Designing a minibinder against a bacterial STAS/SEC14 domain-containing protein

This site on a bacterial STAS/SEC14 domain-containing protein mixes oily side chains with lysines, arginines and a few acids. A binder has to cover it without stranding charged groups away from water. All structures and outcomes here are computational predictions, not experimental measurements.

Target sequence: MVSLEVGKLLLTLRFLPPYADGDERDYLAALAGIGERTDPFMLLTLFGGGGRLSADGERAQALWFKATRKTLSERCLAIAIVRPDASRKMQETFQKLWPMPTKVFQDESEARDFLSSHAPAG

Starting binder, 77 residues: NNFSEAEIKDLRSRIISVLEVFAEDDDLFKDLSLEQAFEIIAAFLGAQAQASGPYDQFLKLHKNDKEIQSLLKKASQ

Folding the sequences together gives this model.
């Protein structure tokens, strides 16, 4: 199951069980939606850890990152990534991808607390 | 947690496919060590991957891979 929930400030991307054949299409469409954001936002991503992309999907994700890196650096205030296998090494790697505050968590509530601390006042 | 030899070969192919995306005029890899570049590439394969262990194993076994090094040189220029 893949979903993108669009709030006023927070975008929440979910890639969670049960997994289905349409998940890759929906995930790449969600990425496109994030990359087209024109207002400031924060990003929460929730991964179940068992979702898979094809080789073509992985390439498309890399193309998306390359095409959107400048936009995210200008519009995205913070990124929190929730995964069952989160580690400090993984966090260090993801932080190299983007200049804004980026952290990896096993616990969703900690991820949401991190994002709240980076929300604009008022 | 550990991948089979066949899974490691598949991972190599997927890493090369992603590196080809960055081989042309991308400053993401500029001024990075080889190890740092591999860590970044692994992130694009790891969004749905189950564990970091296979990436660590791959990096140790394939740090001198000529095709991968050639692509990283292109991506770093």
């Amino acid at each position: 199951m893949v979903s993108l929930e669009v709030g006023k400030l927070l975008l929440t991307l979910r890639f969670l069980p049960p997994y289905a054949d349409g998940d890759e299409r929906d995930y790449l469409a969600a990425l496109a939606g994030i990359g087209e954001r024109t207002d400031p936002f924060m990003l929460l991503t929730l991964f179940g850890g068992g979702g898979r992309l094809s080789a073509d999907g992985e390439r498309a994700q890399a193309l998306w990152f390359k095409a959107t890196r400048k936009t995210l650096s200008e519009r995205c205030l913070a990124i929190a990534i929730v995964r069952p296998d989160a580690s400090r090494k993984m966090q260090e790697t993801f932080q190299k991808l983007w200049p804004m505050p980026t952290k990896v968590f096993q616990d969703e509530s900690e991820a949401r607390d991190f994002l709240s601390s980076h929300a604009p006042a008022g | 947690n550990n991948f089979s030899e066949a899974e490691i070969k598949d991972l190599r192919s997927r890493i090369i496919s992603v590196l080809e995306v960055f081989a042309e005029d991308d400053d993401l890899f500029k001024d990075l060590s080889l190890e740092q570049a591999f860590e970044i590439i692994a992130a694009f394969l790891g969004a749905q991957a189950q564990a970091s262990g296979p990436y660590d194993q791959f990096l140790k076994l394939h740090k001198n891979d000529k095709e991968i090094q050639s692509l990283l040189k292109k991506a770093s220029q």

Each mutant is made from, and compared with, the best design so far, called the template. Target residues are marked as such; all others belong to the binder.

1. Are L28A and A49L likely to make the binder stickier? Result: No, likely less sticky. Loop residue Leu28 rests against target Phe65, whereas alanine makes only a backbone hydrogen bond to target Arg69. Position 49 just grazes the target either way, so lost packing is a plausible cause, though neither mutation is tested alone.

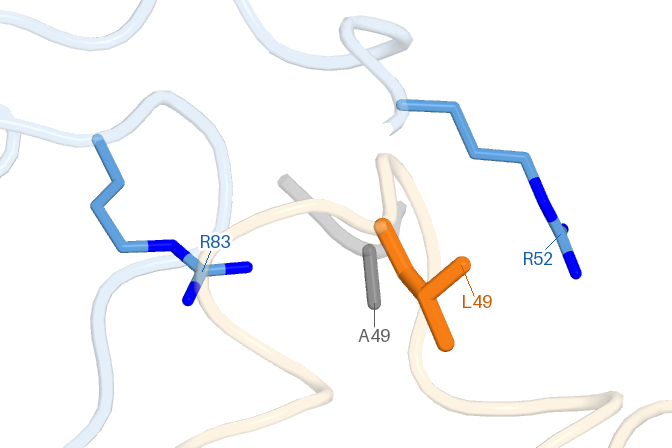
A49L near target Arg52 and Arg83, with the old side chain gray, the new one orange and target residues blue. The close-ups each come from a single predicted structure, whose polar contacts are dashed; the discussion ignores those that don't recur across predictions.

2. Which way does predicted affinity move with R14E and A51V? Result: Downward. In helix 1, Arg14 forms a salt bridge with target Glu58 and hydrogen-bonds to the backbone of target Leu53. Glutamate pairs with target Arg52 instead, but loses that hydrogen bond and may repel target Glu58. Val51, in a loop, makes only glancing contact.

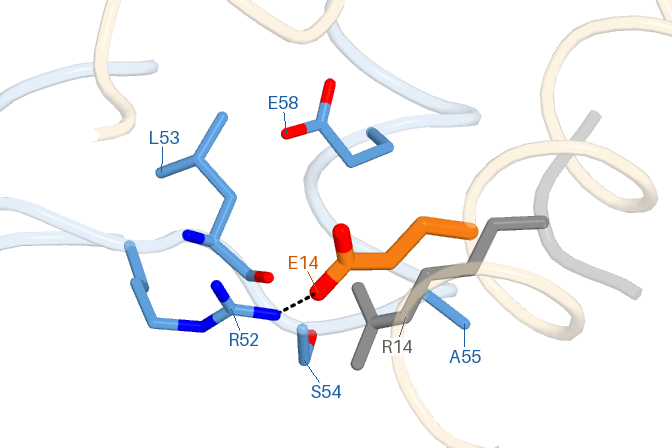
R14E with target Arg52, Leu53, Ala55 and Glu58.

3. Can the L28N mutant out-bind the template? Result: No, it is predicted to fall short. Asparagine leaves target Phe65 for target Lys66 and Arg69, and Asp26 loses its salt bridge to that arginine. A polar amide seems a poor substitute for leucine beside an aromatic ring.

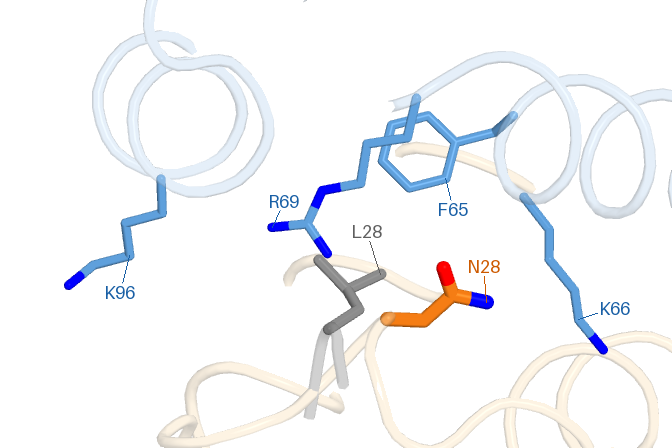
L28N with target Phe65, Lys66, Arg69 and Lys96.

4. With G46A and Q69N, would the binder hold on more firmly? Result: No, less firmly in the model. Loop position 46 keeps its backbone hydrogen bond to target Arg83, and position 69, in helix 4, has no lasting contact either way. The contacts do not explain the decline.

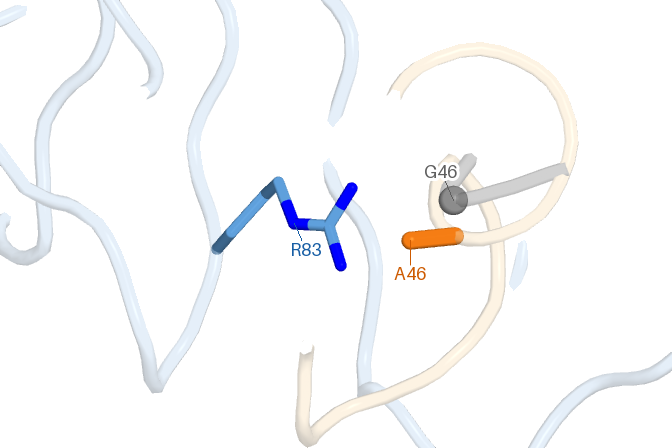
G46A with target Arg83.

5. Are L11Q and L59K likely to give a stickier binder? Result: Yes, likely stickier, and this mutant becomes the template. Position 11, in helix 1, stays off the interface, while helix 3 now places Lys59 near the like-charged target Lys89. Glu39 switches its salt bridge from target Lys96 to target Lys89, and Gly46 releases target Arg83. Polar replacements may suit these peripheral positions, but the contacts offer no clear explanation.

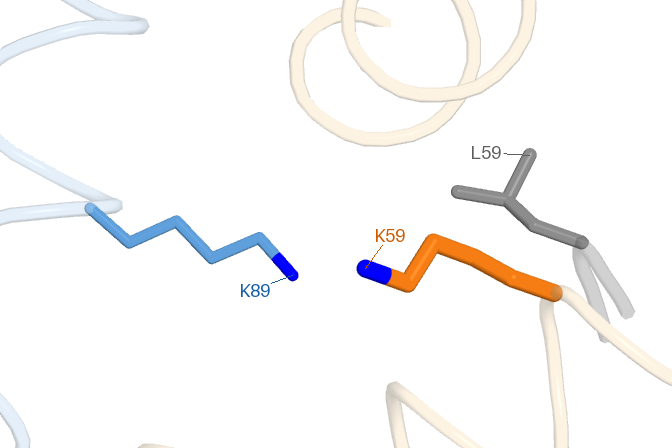
L59K with target Lys89.

6. Where does Q50M take the computed affinity? Result: Upward, so Met50 joins the template. This loop residue brushes target Asp85 as glutamine and has no persistent contact as methionine. The benefit may be indirect, since nearby Gln48 now packs against target Thr93 and hydrogen-bonds to it.

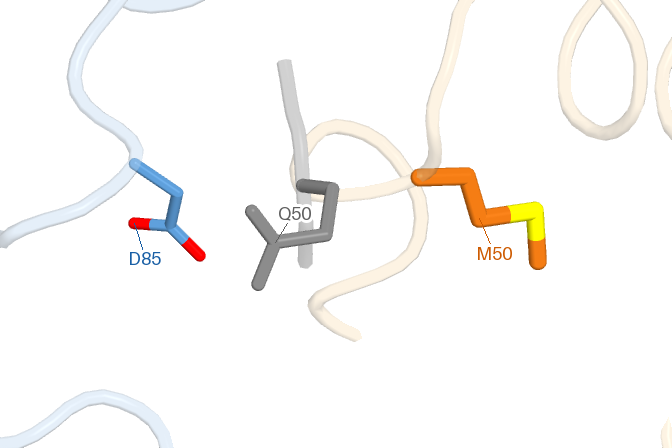
Q50M with target Asp85.

7. Can a mutant with F22L and A49E bind better than the template? Result: Yes, it is predicted to, and both mutations carry forward. Leu22, in helix 1, covers target Ala62 and Phe65 as phenylalanine does. Where Ala49 hardly reaches the target, Glu49 forms a salt bridge with target Arg83 and hydrogen-bonds to the backbone of target Gly50. These gains may outweigh its closeness to the acidic target Asp85, though the two mutations share the credit.

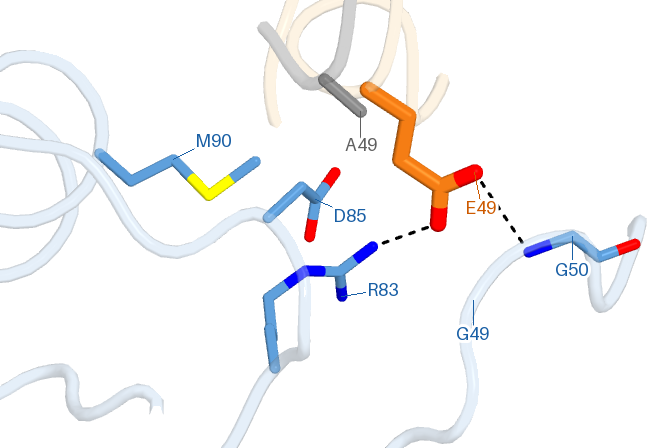
A49E with target Gly50, Arg83, Asp85 and Met90.

8. Would L28N and A51V give a firmer hold? Result: No, a far weaker one is predicted. Leu28 in this template nestles against target Phe65, Arg69 and Leu97. Asparagine trades that packing for hydrogen bonds to target Lys66 and Arg69, the binder shifts, and Leu22 leaves target Ala62 and Phe65. Val51 stays off the interface, which points toward the lost nonpolar contacts.

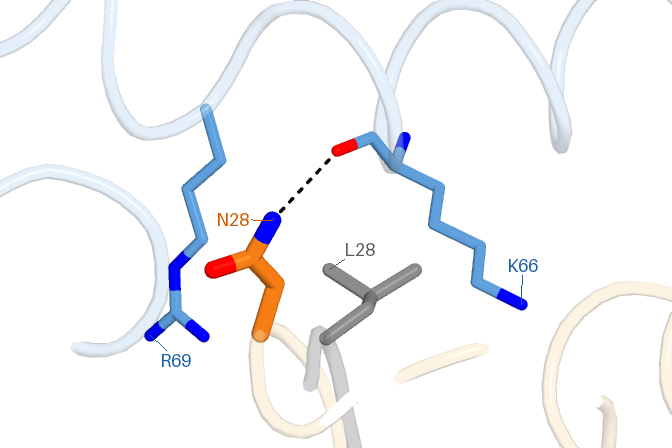
L28N with target Lys66 and Arg69, the old binder laid onto the new pose.

9. Are I8L and A51V likely to add stickiness? Result: No, they likely reduce it. Neither position 8, in helix 1, nor position 51 keeps a contact with the target before or after, so the loss is unexplained.

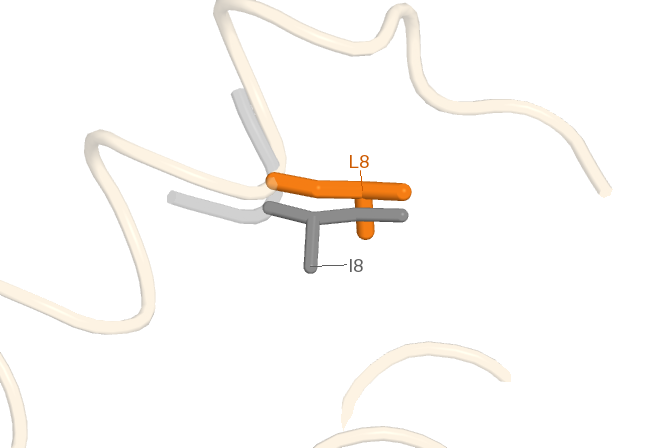
I8L, with no target residue close enough to draw.

10. In which direction do L28N and A37K move the expected affinity? Result: Sharply downward. Asn28 still lies against target Arg69 but gives up target Phe65 and Leu97. Position 37, in helix 2, remains outside the interface, so lost hydrophobic packing is again the likelier cause.

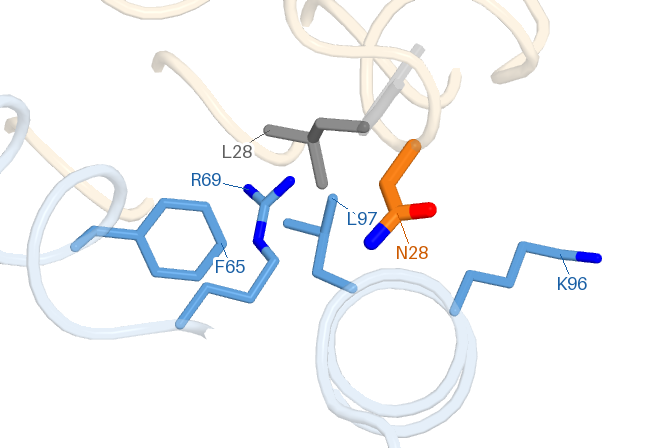
L28N with target Phe65, Arg69, Lys96 and Leu97.

11. Can L28N alone out-bind the present template? Result: No, it falls far short in the prediction. Leucine's packing gives way to a backbone hydrogen bond with target Arg69, the binder shifts, and Leu22 disengages. Phe29 moves onto target Phe65, apparently without compensating. L28N is thus enough by itself for a large loss.

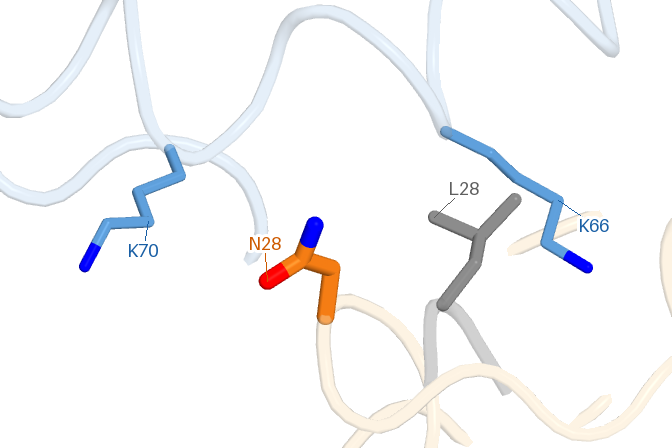
L28N with target Lys66 and Lys70, the old binder superposed on the new pose.

12. Given G46A and A51V, would the binder grip more firmly? Result: No, far less firmly as modelled. Ala46 gains a backbone hydrogen bond to target Arg83, and Val51 skims target Asp85. However, Glu49 loses its salt bridge, and Gln48 loses its packing on target Met90 and its hydrogen bond to target Thr93. This loop may need glycine's flexibility, a small residue at 51, or both.

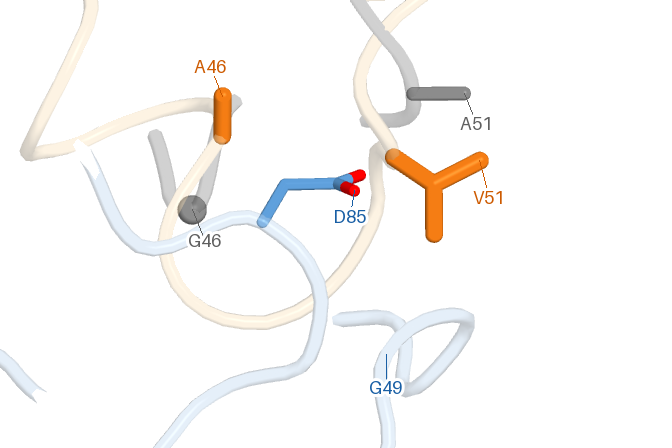
A51V and G46A with target Gly49 and Asp85, the old binder laid onto the new pose.

13. Is the binder likely to be stickier with N1Q and L28N? Result: No, likely much less sticky. The terminal residue has no stable contact in either form. Asn28 replaces leucine's packing with hydrogen bonds to target Lys66 and Arg69, while the binder moves and Leu22 lifts off, much as with L28N alone.

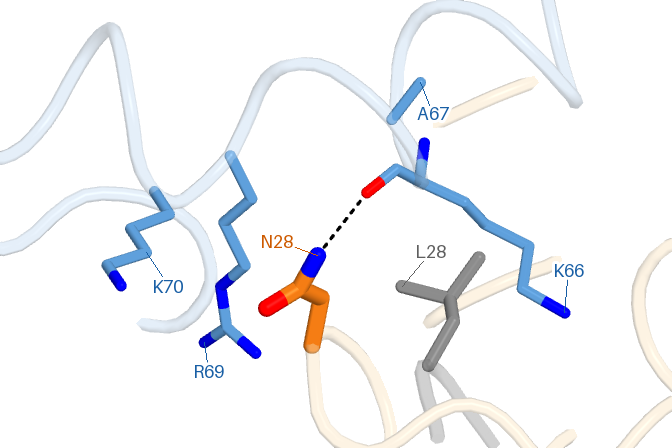
L28N with target Lys66, Ala67, Arg69 and Lys70, the old binder superposed on the new pose.

14. Which way do I40Y and E49R send the predicted affinity? Result: Far downward. In helix 2, Ile40 touches target Lys96 and Leu97; the larger tyrosine reaches target Phe65, Thr93, Phe94 and Leu97. Arg49 abandons target Arg83 to pair with target Glu58, and the binder repositions. Added bulk, reversed charge or both may be responsible.

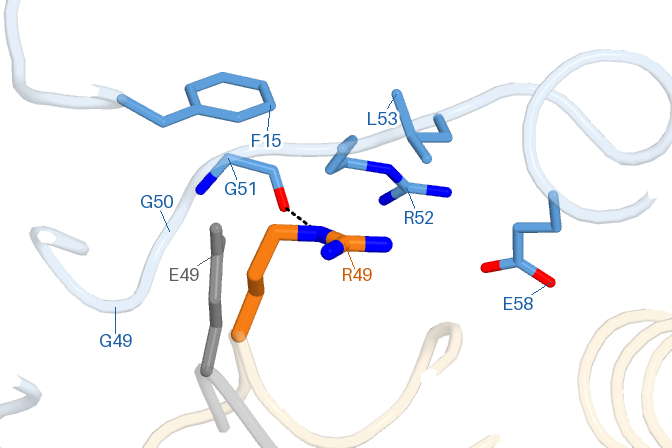
E49R with target Gly50, Gly51, Leu53 and Glu58, the old binder laid onto the new pose.

15. Can the mutant carrying D27E and H62L beat the template? Result: No, its computed binding is far weaker. Loop residue Asp27 forms a salt bridge with target Arg69, which the longer glutamate scarcely touches, suggesting that reach matters as well as charge. Position 62, in helix 3, stays off the interface. Gln48's hydrogen bond and Glu49's salt bridge also disappear.

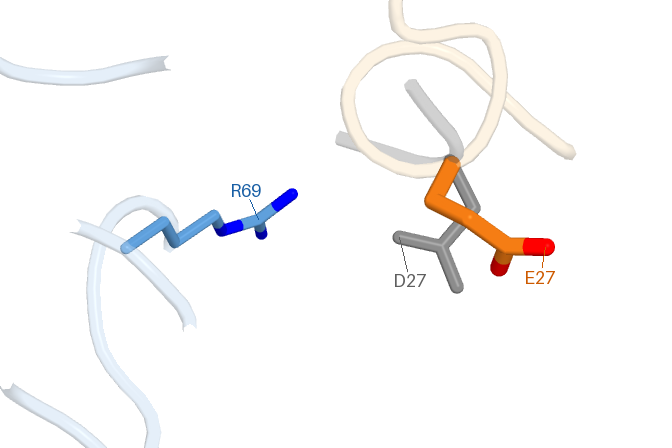
D27E with target Arg69.

16. Would the binder hold more tightly with S17N and L28E? Result: No, it is expected to hold far more loosely. In helix 1, Asn17 hydrogen-bonds to target Arg59, as serine does, and also to target Ala55. Glu28 gains a salt bridge to target Arg69 but forfeits target Phe65 and Leu97. The binder shifts and Arg14 loses contacts, so the new polar bonds seem a poor exchange.

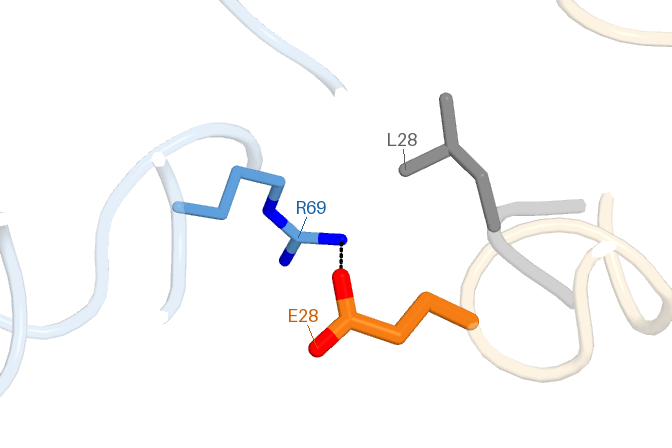
L28E with target Arg69, the old binder superposed on the new pose.

17. Is E49T likely to make the binder stickier? Result: No, likely less sticky. Threonine bonds to target Gly50 through its backbone and rests on target Gly51, but cannot form a salt bridge with target Arg83. Gln48 also loses its hydrogen bond to target Thr93. This single mutation suggests that glutamate's charge helps anchor the loop.

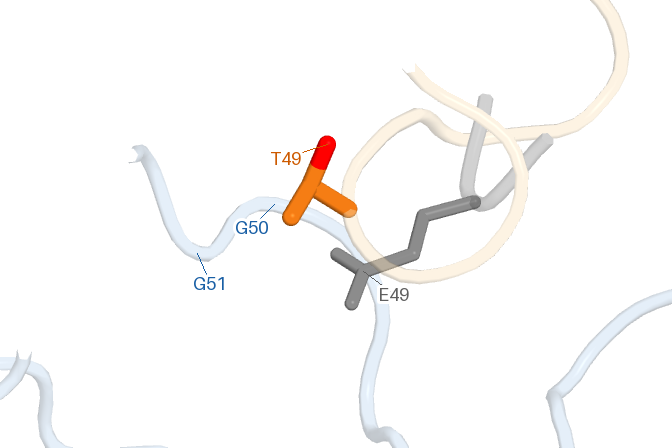
E49T with target Gly50 and Gly51.

The best design is mutant 7, which carries L11Q, F22L, A49E, Q50M and L59K. It is predicted to bind far better than the starting design, with a confidently modelled interface.

Final sequence: NNFSEAEIKDQRSRIISVLEVLAEDDDLFKDLSLEQAFEIIAAFLGAQEMASGPYDQFKKLHKNDKEIQSLLKKASQ

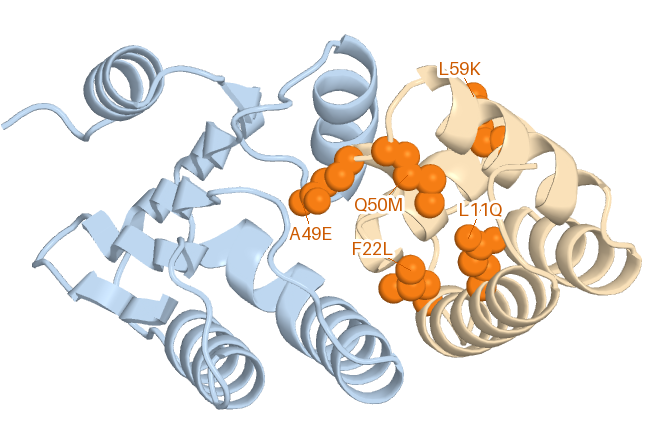
The final complex, with the target pale blue, the binder pale orange and side chains that differ from the start as orange spheres.

The predictions favor a nonpolar center, with Leu22, Leu28, Ile40 and Phe44 covering the patch formed by target Ala62, Phe65 and Leu97. The evidence is strongest for Leu28; Phe44 is never varied. Around this center they favor matched charges: Arg14 with target Glu58, Asp26 and Asp27 with target Arg69, and Glu49 with target Arg83. Ser17 and Gln48 add hydrogen bonds to target Arg59 and Thr93, respectively, and Met50 appears to help indirectly.

The clearest changes to avoid are asparagine at 28 and loss of the acid at 49. On the weaker evidence of paired mutations, the predictions also disfavor alanine or glutamate at 28, an acid at 14, a longer acid at 27, tyrosine at 40, and larger residues at 46 and 51.